Researcher: The starting design is a nanobody, and its target is a bacterial ASCH domain-containing protein.

Target: MKKYPAISIVSPNGENIARGIKTIEVRSWKPTIDLNTDLVIVENEIFLRGLGQTDPNARAVAIVKIRNIREFTEDDIQAACASYWQEGYYSWELYDIRPLSTKPKVMAKRGIYEVSI

Starting nanobody: QVQLQESGGGLVQAGGSLRLSCAASGRTDSIFYMGWFRQAPGKEREFVAAIFSRNDSTNYADSVKGRFTISRDNAKNTVYLQMNSLKPEDTAVYYCAARALTSTGRNKLYWGQGTQVTVSS

Co-folded model of the target and the binder:
Amino acid sequence: MKKYPAISIVSPNGENIARGIKTIEVRSWKPTIDLNTDLVIVENEIFLRGLGQTDPNARAVAIVKIRNIREFTEDDIQAACASYWQEGYYSWELYDIRPLSTKPKVMAKRGIYEVSI
Amino acid sequence: QVQLQESGGGLVQAGGSLRLSCAASGRTDSIFYMGWFRQAPGKEREFVAAIFSRNDSTNYADSVKGRFTISRDNAKNTVYLQMNSLKPEDTAVYYCAARALTSTGRNKLYWGQGTQVTVSS
């Protein structure tokens, strides 16, 4: 097993990344990991709102890298699979998308955390 | 700009096979992803299979795993969907999709016009 940084994305947007439908992740914050570093995408079913909330039934669905972090714009809505645009958000441009066919079960957490897969 | 043209659809009996092709033309050197989606009447378009050109990683919908195989030509601008053990539930219009970088370094999702696959029982 190998350790990776991970983020959680609510269904179906984790699978949308693994399926090439979504290539931009939108957050109001910038990631604490370096660009071009392997990042595991964990898909969970529930929106994690509170500090310490987890989802034990989540699955790792892809490994990606972040190419660039820039201002979220209306031109990003389709690639982000976003419902709308709002100022103050960042687009994380994803590349080197590697779907995980085994979809190992993981504990989803808020922010960036570590998983072993 | 990228244009996608599907071919190979048709009528087939359950248990049979078809091979779909999707040829890309135009500004094809920036394509990094190609995939297949399908839409049955009255249903939303759904993912079938994809291939990422950087590493040839593939992904399949659960409903087609073990029956369908996506592959691409050495020319890199054509992908295939080999569909074996076809079921009536596979009846749909099949759409090719591709992602390509634009001149500004963003990427765009392009769609073909679709090809009909009808699986009779």

Numbering each chain sequentially, how does the binder sit?

Modeller: The binder's Tyr33, Phe37, Phe47 and Phe52 cover the target's Arg19, Gly20 and Ile21. CDR2 lies along target residues 96 to 99, while CDR3 reaches the target's Thr23 and the stretch from Thr73 to Gln78. Every structure and outcome here comes from computed predictions, with no affinity measured.

Researcher: What does the first step, Phe32→Tyr/Arg99→Ile/Thr102→Ser in the binder, do?

Modeller: Phe32 and Thr102 have no lasting target contact, but Arg99 hydrogen-bonds to the backbone of target Gly20 and Ile21 and rests against target Thr23. The variant scores far below the start and has no reliable placement. Isoleucine's side chain cannot donate hydrogen bonds, a plausible cause.

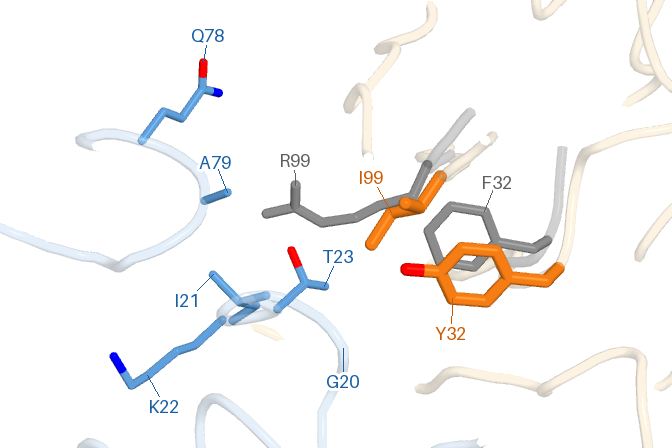
Arg99→Ile and Phe32→Tyr near target Gly20, Ile21 and Thr23, with old side chains gray, new ones orange and target residues blue. Here and below, any dashes link polar atoms that lie close in one sampled model; only those that persist from model to model count as bonds in the text.

Researcher: And Phe52→Met/Asn55→His, in CDR2?

Modeller: Phe52 lies against target Gly20, Ile97 and Pro99, while Asn55 hydrogen-bonds to target Asp96 and leans on target Arg98. Predicted affinity falls steeply, and the binding position becomes uncertain. Flexible methionine may fit this surface less well than a flat ring.

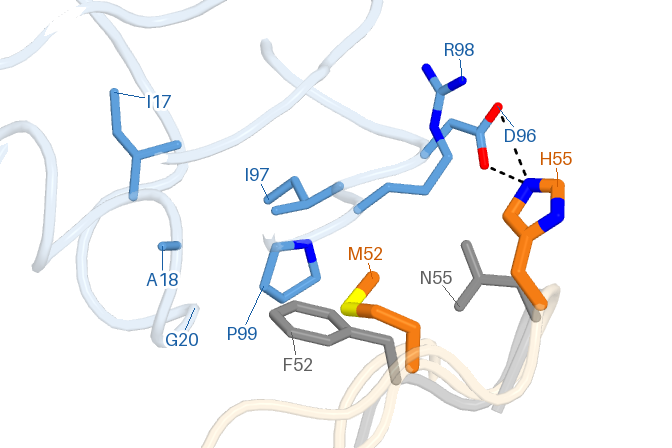
Phe52→Met and Asn55→His beside target Gly20 and Asp96 to Pro99.

Researcher: How does Thr58→Tyr/Asn107→Asp/Leu109→Ile fare?

Modeller: Thr58 grazes target Pro99, Asn107 hydrogen-bonds to target Thr23, and Leu109 rests on target Gln78. The step is predicted to be helpful and becomes the working design. Asp107 keeps the bond and also presses against Thr23, whereas Tyr58 and Ile109 make only glancing contact. The binder's Arg99 trades its bond to target Gly20 for one to Thr23, and its Arg106 loses a salt bridge to target Asp75. A closer fit around Thr23 may account for the gain.

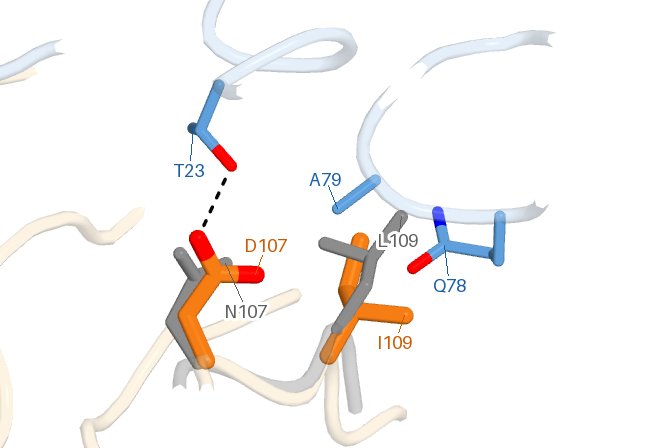
Asn107→Asp and Leu109→Ile with target Thr23, Gln78 and Ala79.

Researcher: From there, what about Phe52→Tyr/Ser57→Asp?

Modeller: Phe52 still covers its Gly20 and Pro99 patch on the target, and Ser57 skims target Ile97 to Pro99. This ranks far worse, with no dependable model of the complex. Either the added hydroxyl or the new charge could be awkward against a largely nonpolar surface.

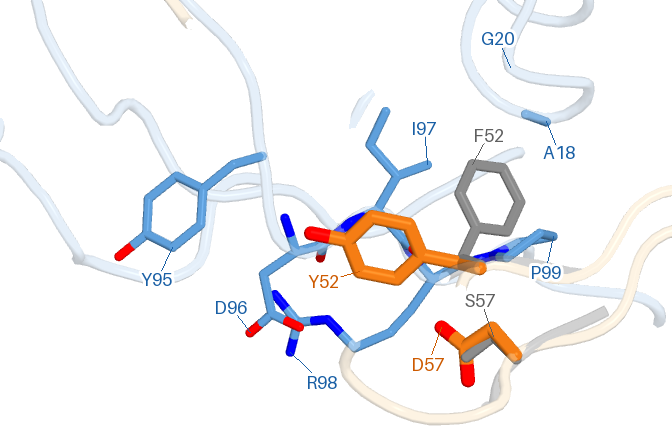
Phe52→Tyr and Ser57→Asp, overlaid on the earlier pose, near target Gly20 and Ile97 to Pro99.

Researcher: Suppose two positions revert, with Tyr58→Thr/Asp107→Asn?

Modeller: Tyr58 only brushes target Pro99, while Asp107 bonds to and lies against target Thr23. The reversal is far inferior by the score and leaves the placement unresolved. What remains is the start plus Ile109, so the earlier gain presumably came from Tyr58, Asp107 or both.

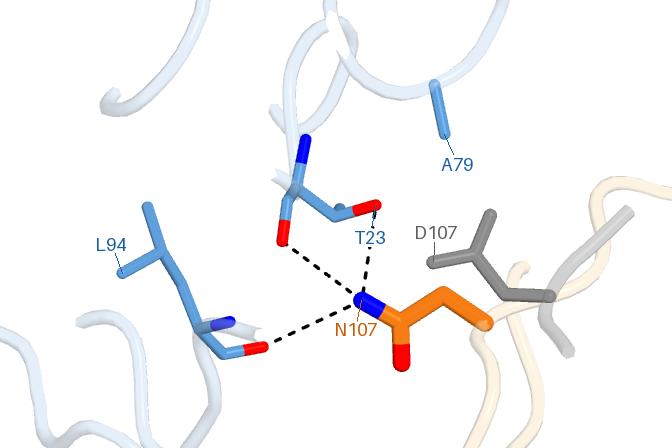
Asp107→Asn near target Thr23, Ala79 and Leu94.

Researcher: What happens with Phe52→Met/Asn59→Trp?

Modeller: Both original residues touch target Pro99, and Asn59 also hydrogen-bonds to the backbone of target Ala18. The pair is predicted to be very harmful, and no convincing pose emerges. Tryptophan may be too bulky to replace a small amide here, though losing Phe52 could be enough.

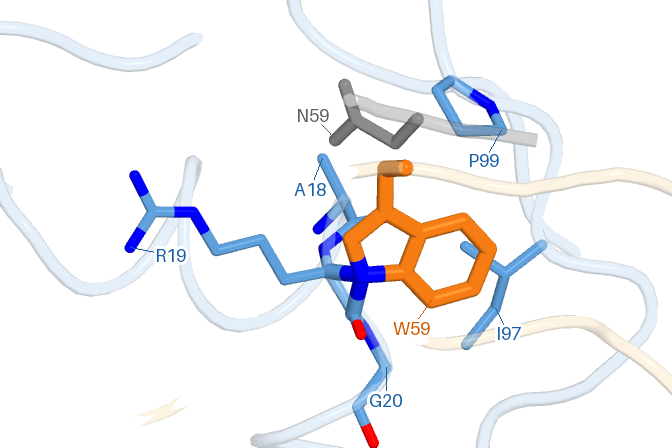
Asn59→Trp beside target Ala18, Arg19 and Pro99.

Researcher: And Phe52→Ile/Arg99→Lys?

Modeller: Phe52 bridges target Gly20 and Pro99, and Arg99 bonds to target Thr23 and the Ile21 backbone. The variant scores far below the working design, without a trustworthy placement. Lysine keeps the charge but lacks arginine's broad hydrogen-bonding head, and isoleucine lacks a flat face, so either could be responsible.

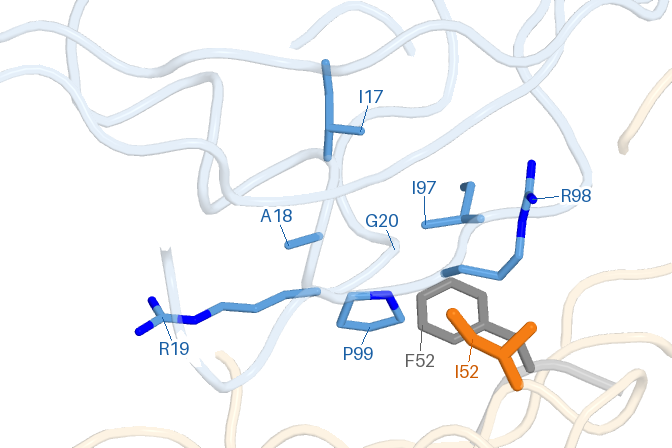
Phe52→Ile among target Ala18, Gly20, Ile97 and Pro99.

Researcher: Where does Asn55→Arg/Arg99→Leu/Arg106→Lys land?

Modeller: Asn55 bonds to target Asp96 and the Ile97 backbone, and Arg99 to target Ile21 and Thr23. Arg106, close to the target's similarly charged Arg70, bonds to target Thr73 and pairs with target Asp76. Predicted affinity falls sharply, and the arrangement is left in doubt. Leucine's nonpolar side chain at 99 is one suspect among these changes.

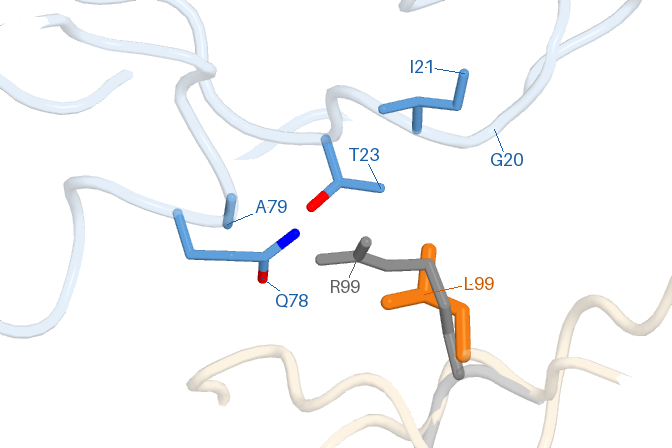
Arg99→Leu, overlaid on the earlier pose, near target Gly20, Ile21 and Thr23.

Researcher: What about Phe32→Tyr/Tyr33→Phe/Ser57→His?

Modeller: Phe32 grazes target Thr23, and Ser57 the target's Ile97 to Pro99. Tyr33 lies over target Arg19 and Gly20, hydrogen-bonding to the Arg19 backbone. The step ranks worse. Phe33 keeps the packing but loses the bond, Tyr32 remains peripheral, and His57 settles against target Arg98 and Pro99. Elsewhere, the binder's Arg54 loses its salt bridge to target Asp96, while its Arg99 regains the bond to target Gly20. The missing hydroxyl may explain part of the drop.

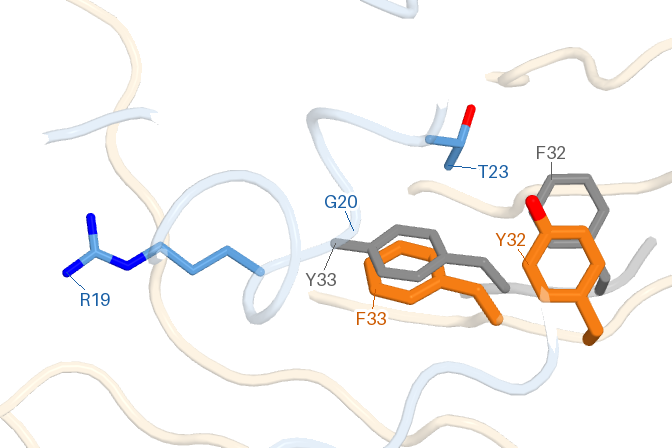
Tyr33→Phe and Phe32→Tyr with target Arg19, Gly20 and Thr23.

Researcher: How about Asn55→Asp/Tyr58→Thr/Arg99→Ile?

Modeller: Asn55 bonds to target Asp96, Tyr58 skims target Pro99, and Arg99 bonds to target Ile21 and Thr23. This is far inferior by the score, and its pose cannot be trusted. Aspartate would probably repel Asp96, and isoleucine again removes the arginine's bonding groups.

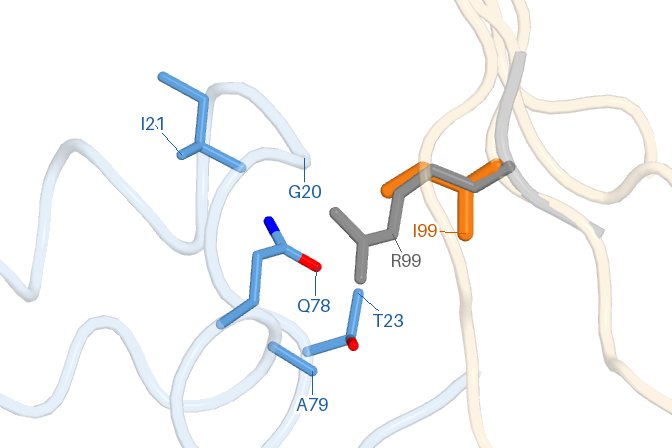
Arg99→Ile, overlaid on the earlier pose, beside target Ile21, Thr23 and Gln78.

Researcher: And Ser53→Leu/Ile109→Leu?

Modeller: Ser53 makes no consistent target contact, and Ile109 just reaches target Gln78. Predicted affinity rises, and this becomes the working design. Leu109 again sits against Gln78, which also gains a hydrogen bond from the binder's Arg99, and the binder's Phe52 extends onto target Ala18. Leucine's shape may suit Gln78 better. Leu53 stays clear of the target, so any contribution from it is probably indirect.

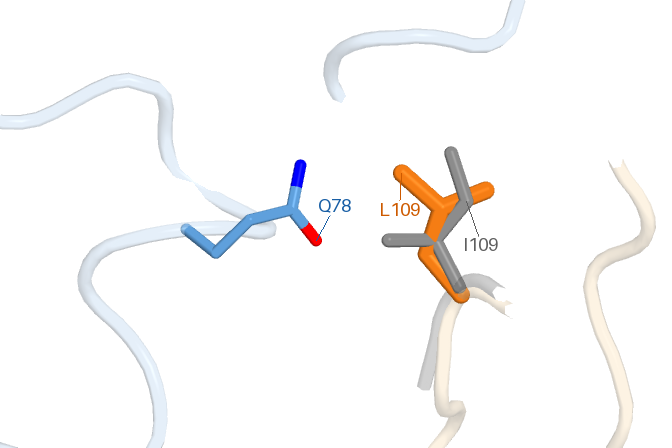
Ile109→Leu beside target Gln78.

Researcher: What follows from Asn55→Arg/Ser57→Ile/Tyr58→Ile?

Modeller: Asn55 bonds to target Asp96 and Ile97 and leans on target Arg98, while Ser57 and Tyr58 lightly touch the same target loop. The step is predicted to be harmless but no real gain, so the working design stays. Arg55 forms a salt bridge with Asp96, yet approaches the target's positive Lys65 and Arg98. Ile57 rests on target Arg98 and Pro99, and Ile58 loses contact. Attraction and repulsion may roughly cancel.

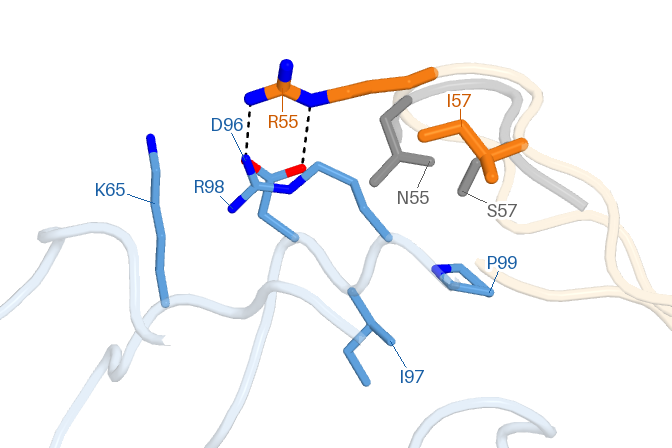
Asn55→Arg and Ser57→Ile near target Lys65, Asp96, Arg98 and Pro99.

Researcher: And Asn55→Tyr/Ser57→Val/Arg99→Leu?

Modeller: Asn55 and Ser57 face the target's Asp96 to Pro99 loop, and Arg99 now bonds to target Gly20, Ile21, Thr23 and Gln78. The variant ranks far worse and finds no clear position. Since 55 and 57 can accept some change, losing the arginine's network is the likeliest cause.

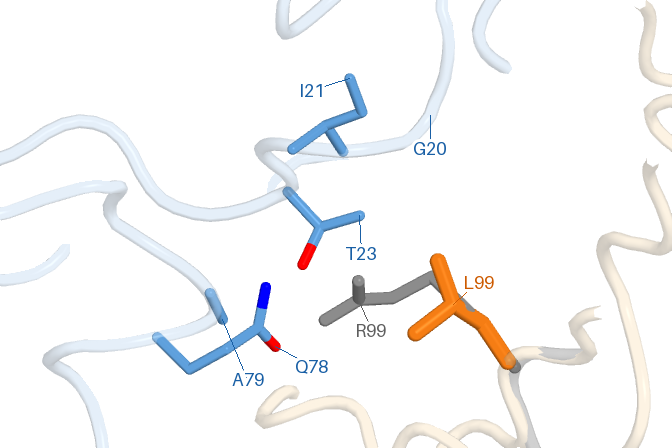
Arg99→Leu, overlaid on the earlier pose, with target Gly20, Ile21, Thr23 and Gln78.

Researcher: What does Tyr33→Asn/Ser57→Pro/Leu109→Glu do?

Modeller: Tyr33 covers target Arg19 and Gly20, Ser57 brushes target Ile97 to Pro99, and Leu109 meets target Gln78. It scores far below the working design, with no credible pose. Asparagine gives up the ring, proline may distort CDR2, and glutamate puts charge in a packing position. Their effects cannot be separated.

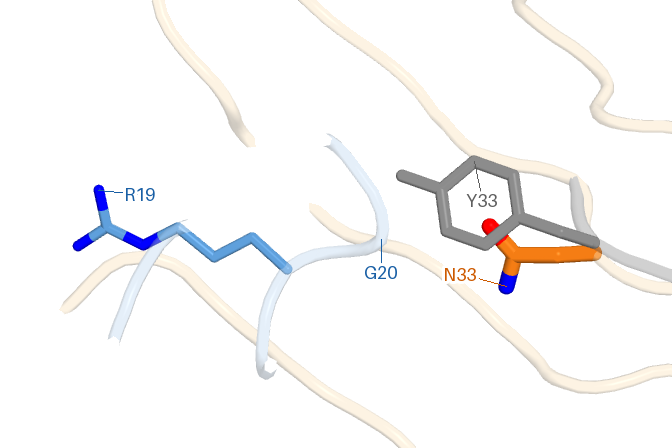
Tyr33→Asn, overlaid on the earlier pose, beside target Arg19 and Gly20.

Researcher: How does Phe52→Ile/Asn59→Phe compare?

Modeller: Phe52 spans target Ala18, Gly20, Ile97 and Pro99, and Asn59 bonds to the Ala18 backbone. The combination is predicted to be strongly harmful, leaving the placement unsettled. A ring at 59 cannot make that bond and apparently does not compensate for the one removed at 52.

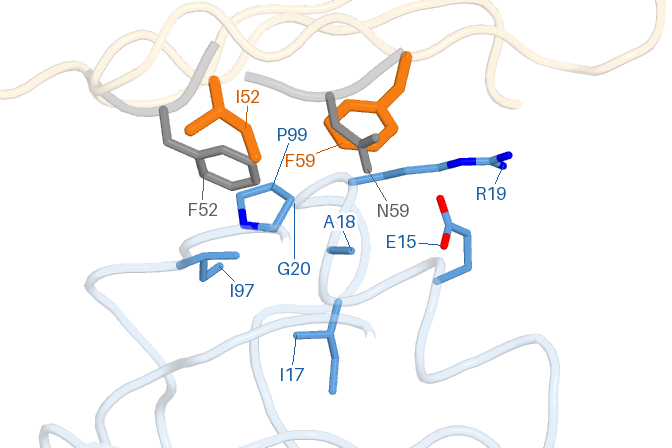
Phe52→Ile and Asn59→Phe near target Ala18, Gly20, Ile97 and Pro99.

Researcher: What about Tyr33→Leu/Tyr58→Asn?

Modeller: Tyr33 both packs against and bonds to target Arg19, while Tyr58 grazes target Pro99. Predicted affinity falls a long way. Leu33 touches only target Gly20, and the binder's Asn55 loses its contacts with target Ile97 and Arg98. Asn58 grazes Pro99 as before, which points to letting go of Arg19 as the likelier cause.

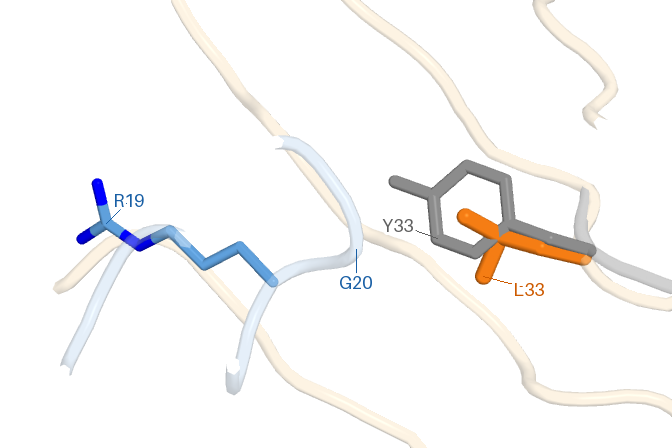
Tyr33→Leu with target Arg19 and Gly20.

Researcher: And Phe52→Leu/Ser57→Thr/Asn59→Thr?

Modeller: All of the original residues border target Pro99, with Phe52 also on target Gly20 and Asn59 bonded to target Ala18. The result is far inferior by the score, and the complex has no reliable structure. Leucine may cover too little surface, and threonine at 59 may be too short to reach Ala18.

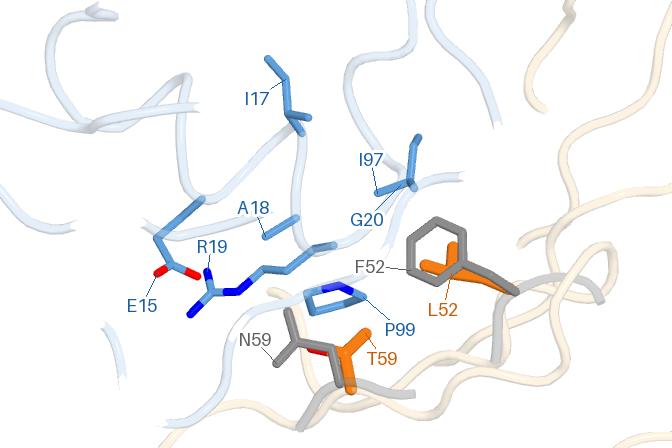
Phe52→Leu and Asn59→Thr beside target Ala18, Gly20 and Pro99.

Researcher: How does Arg54→Ser/Tyr58→Thr do?

Modeller: Arg54 lies against target Tyr95 and forms a salt bridge with target Asp96, and Tyr58 skims target Pro99. The variant ranks about level with the working design, which is kept. Ser54 loses target contact, the binder's Asn55 comes off target Arg98, and Thr58 still grazes Pro99. The salt bridge may be worth little, perhaps because water competes for it. Tolerance of Thr58 also suggests that Asp107 drove the earlier gain.

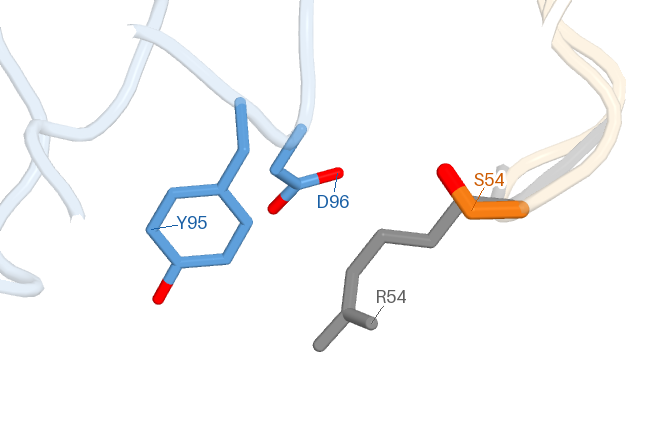
Arg54→Ser near target Tyr95 and Asp96.

Researcher: Which design is best overall?

Modeller: The one carrying Ser53→Leu/Thr58→Tyr/Asn107→Asp relative to the start. It scores far above the starting nanobody, and its interface is predicted with confidence.

Final sequence: QVQLQESGGGLVQAGGSLRLSCAASGRTDSIFYMGWFRQAPGKEREFVAAIFLRNDSYNYADSVKGRFTISRDNAKNTVYLQMNSLKPEDTAVYYCAARALTSTGRDKLYWGQGTQVTVSS

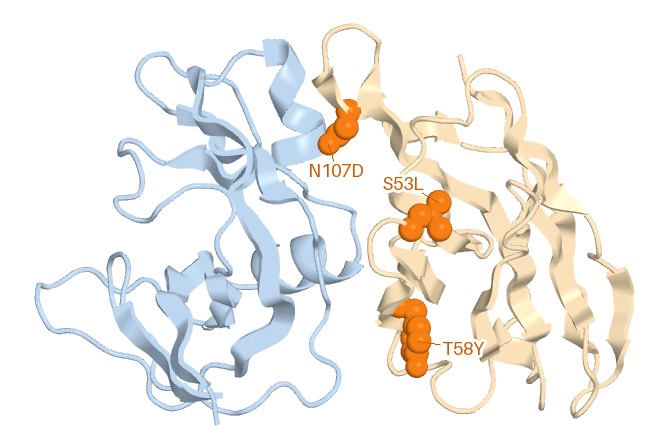
The whole final complex, with the target pale blue, the binder pale orange and side chains that differ from the start as orange spheres.

Researcher: So what does this target want from a binder?

Modeller: The predictions favor aromatic cover and backbone hydrogen bonds along target Ala18 to Ile21. On the binder, that means tyrosine at 33 for ring and hydroxyl, phenylalanine at 52 reaching across to target Pro99, and arginine at 99 linking that loop to target Thr23 and Gln78. Every variant that changes one of these scores lower, though always with other substitutions alongside.

They also favor aspartate at 107 by target Thr23 and leucine at 109 against target Gln78. Asn59 and Arg106 make useful-looking polar contacts but change only together with Phe52 or Arg99, and the framework's Phe37 and Phe47 are untested. Binder positions 54, 55, 57 and 58 allow some variation.

The predictions argue against aliphatic side chains at 33, 52 or 99, and against assuming that near matches, such as tyrosine at 52 or lysine at 99, will serve.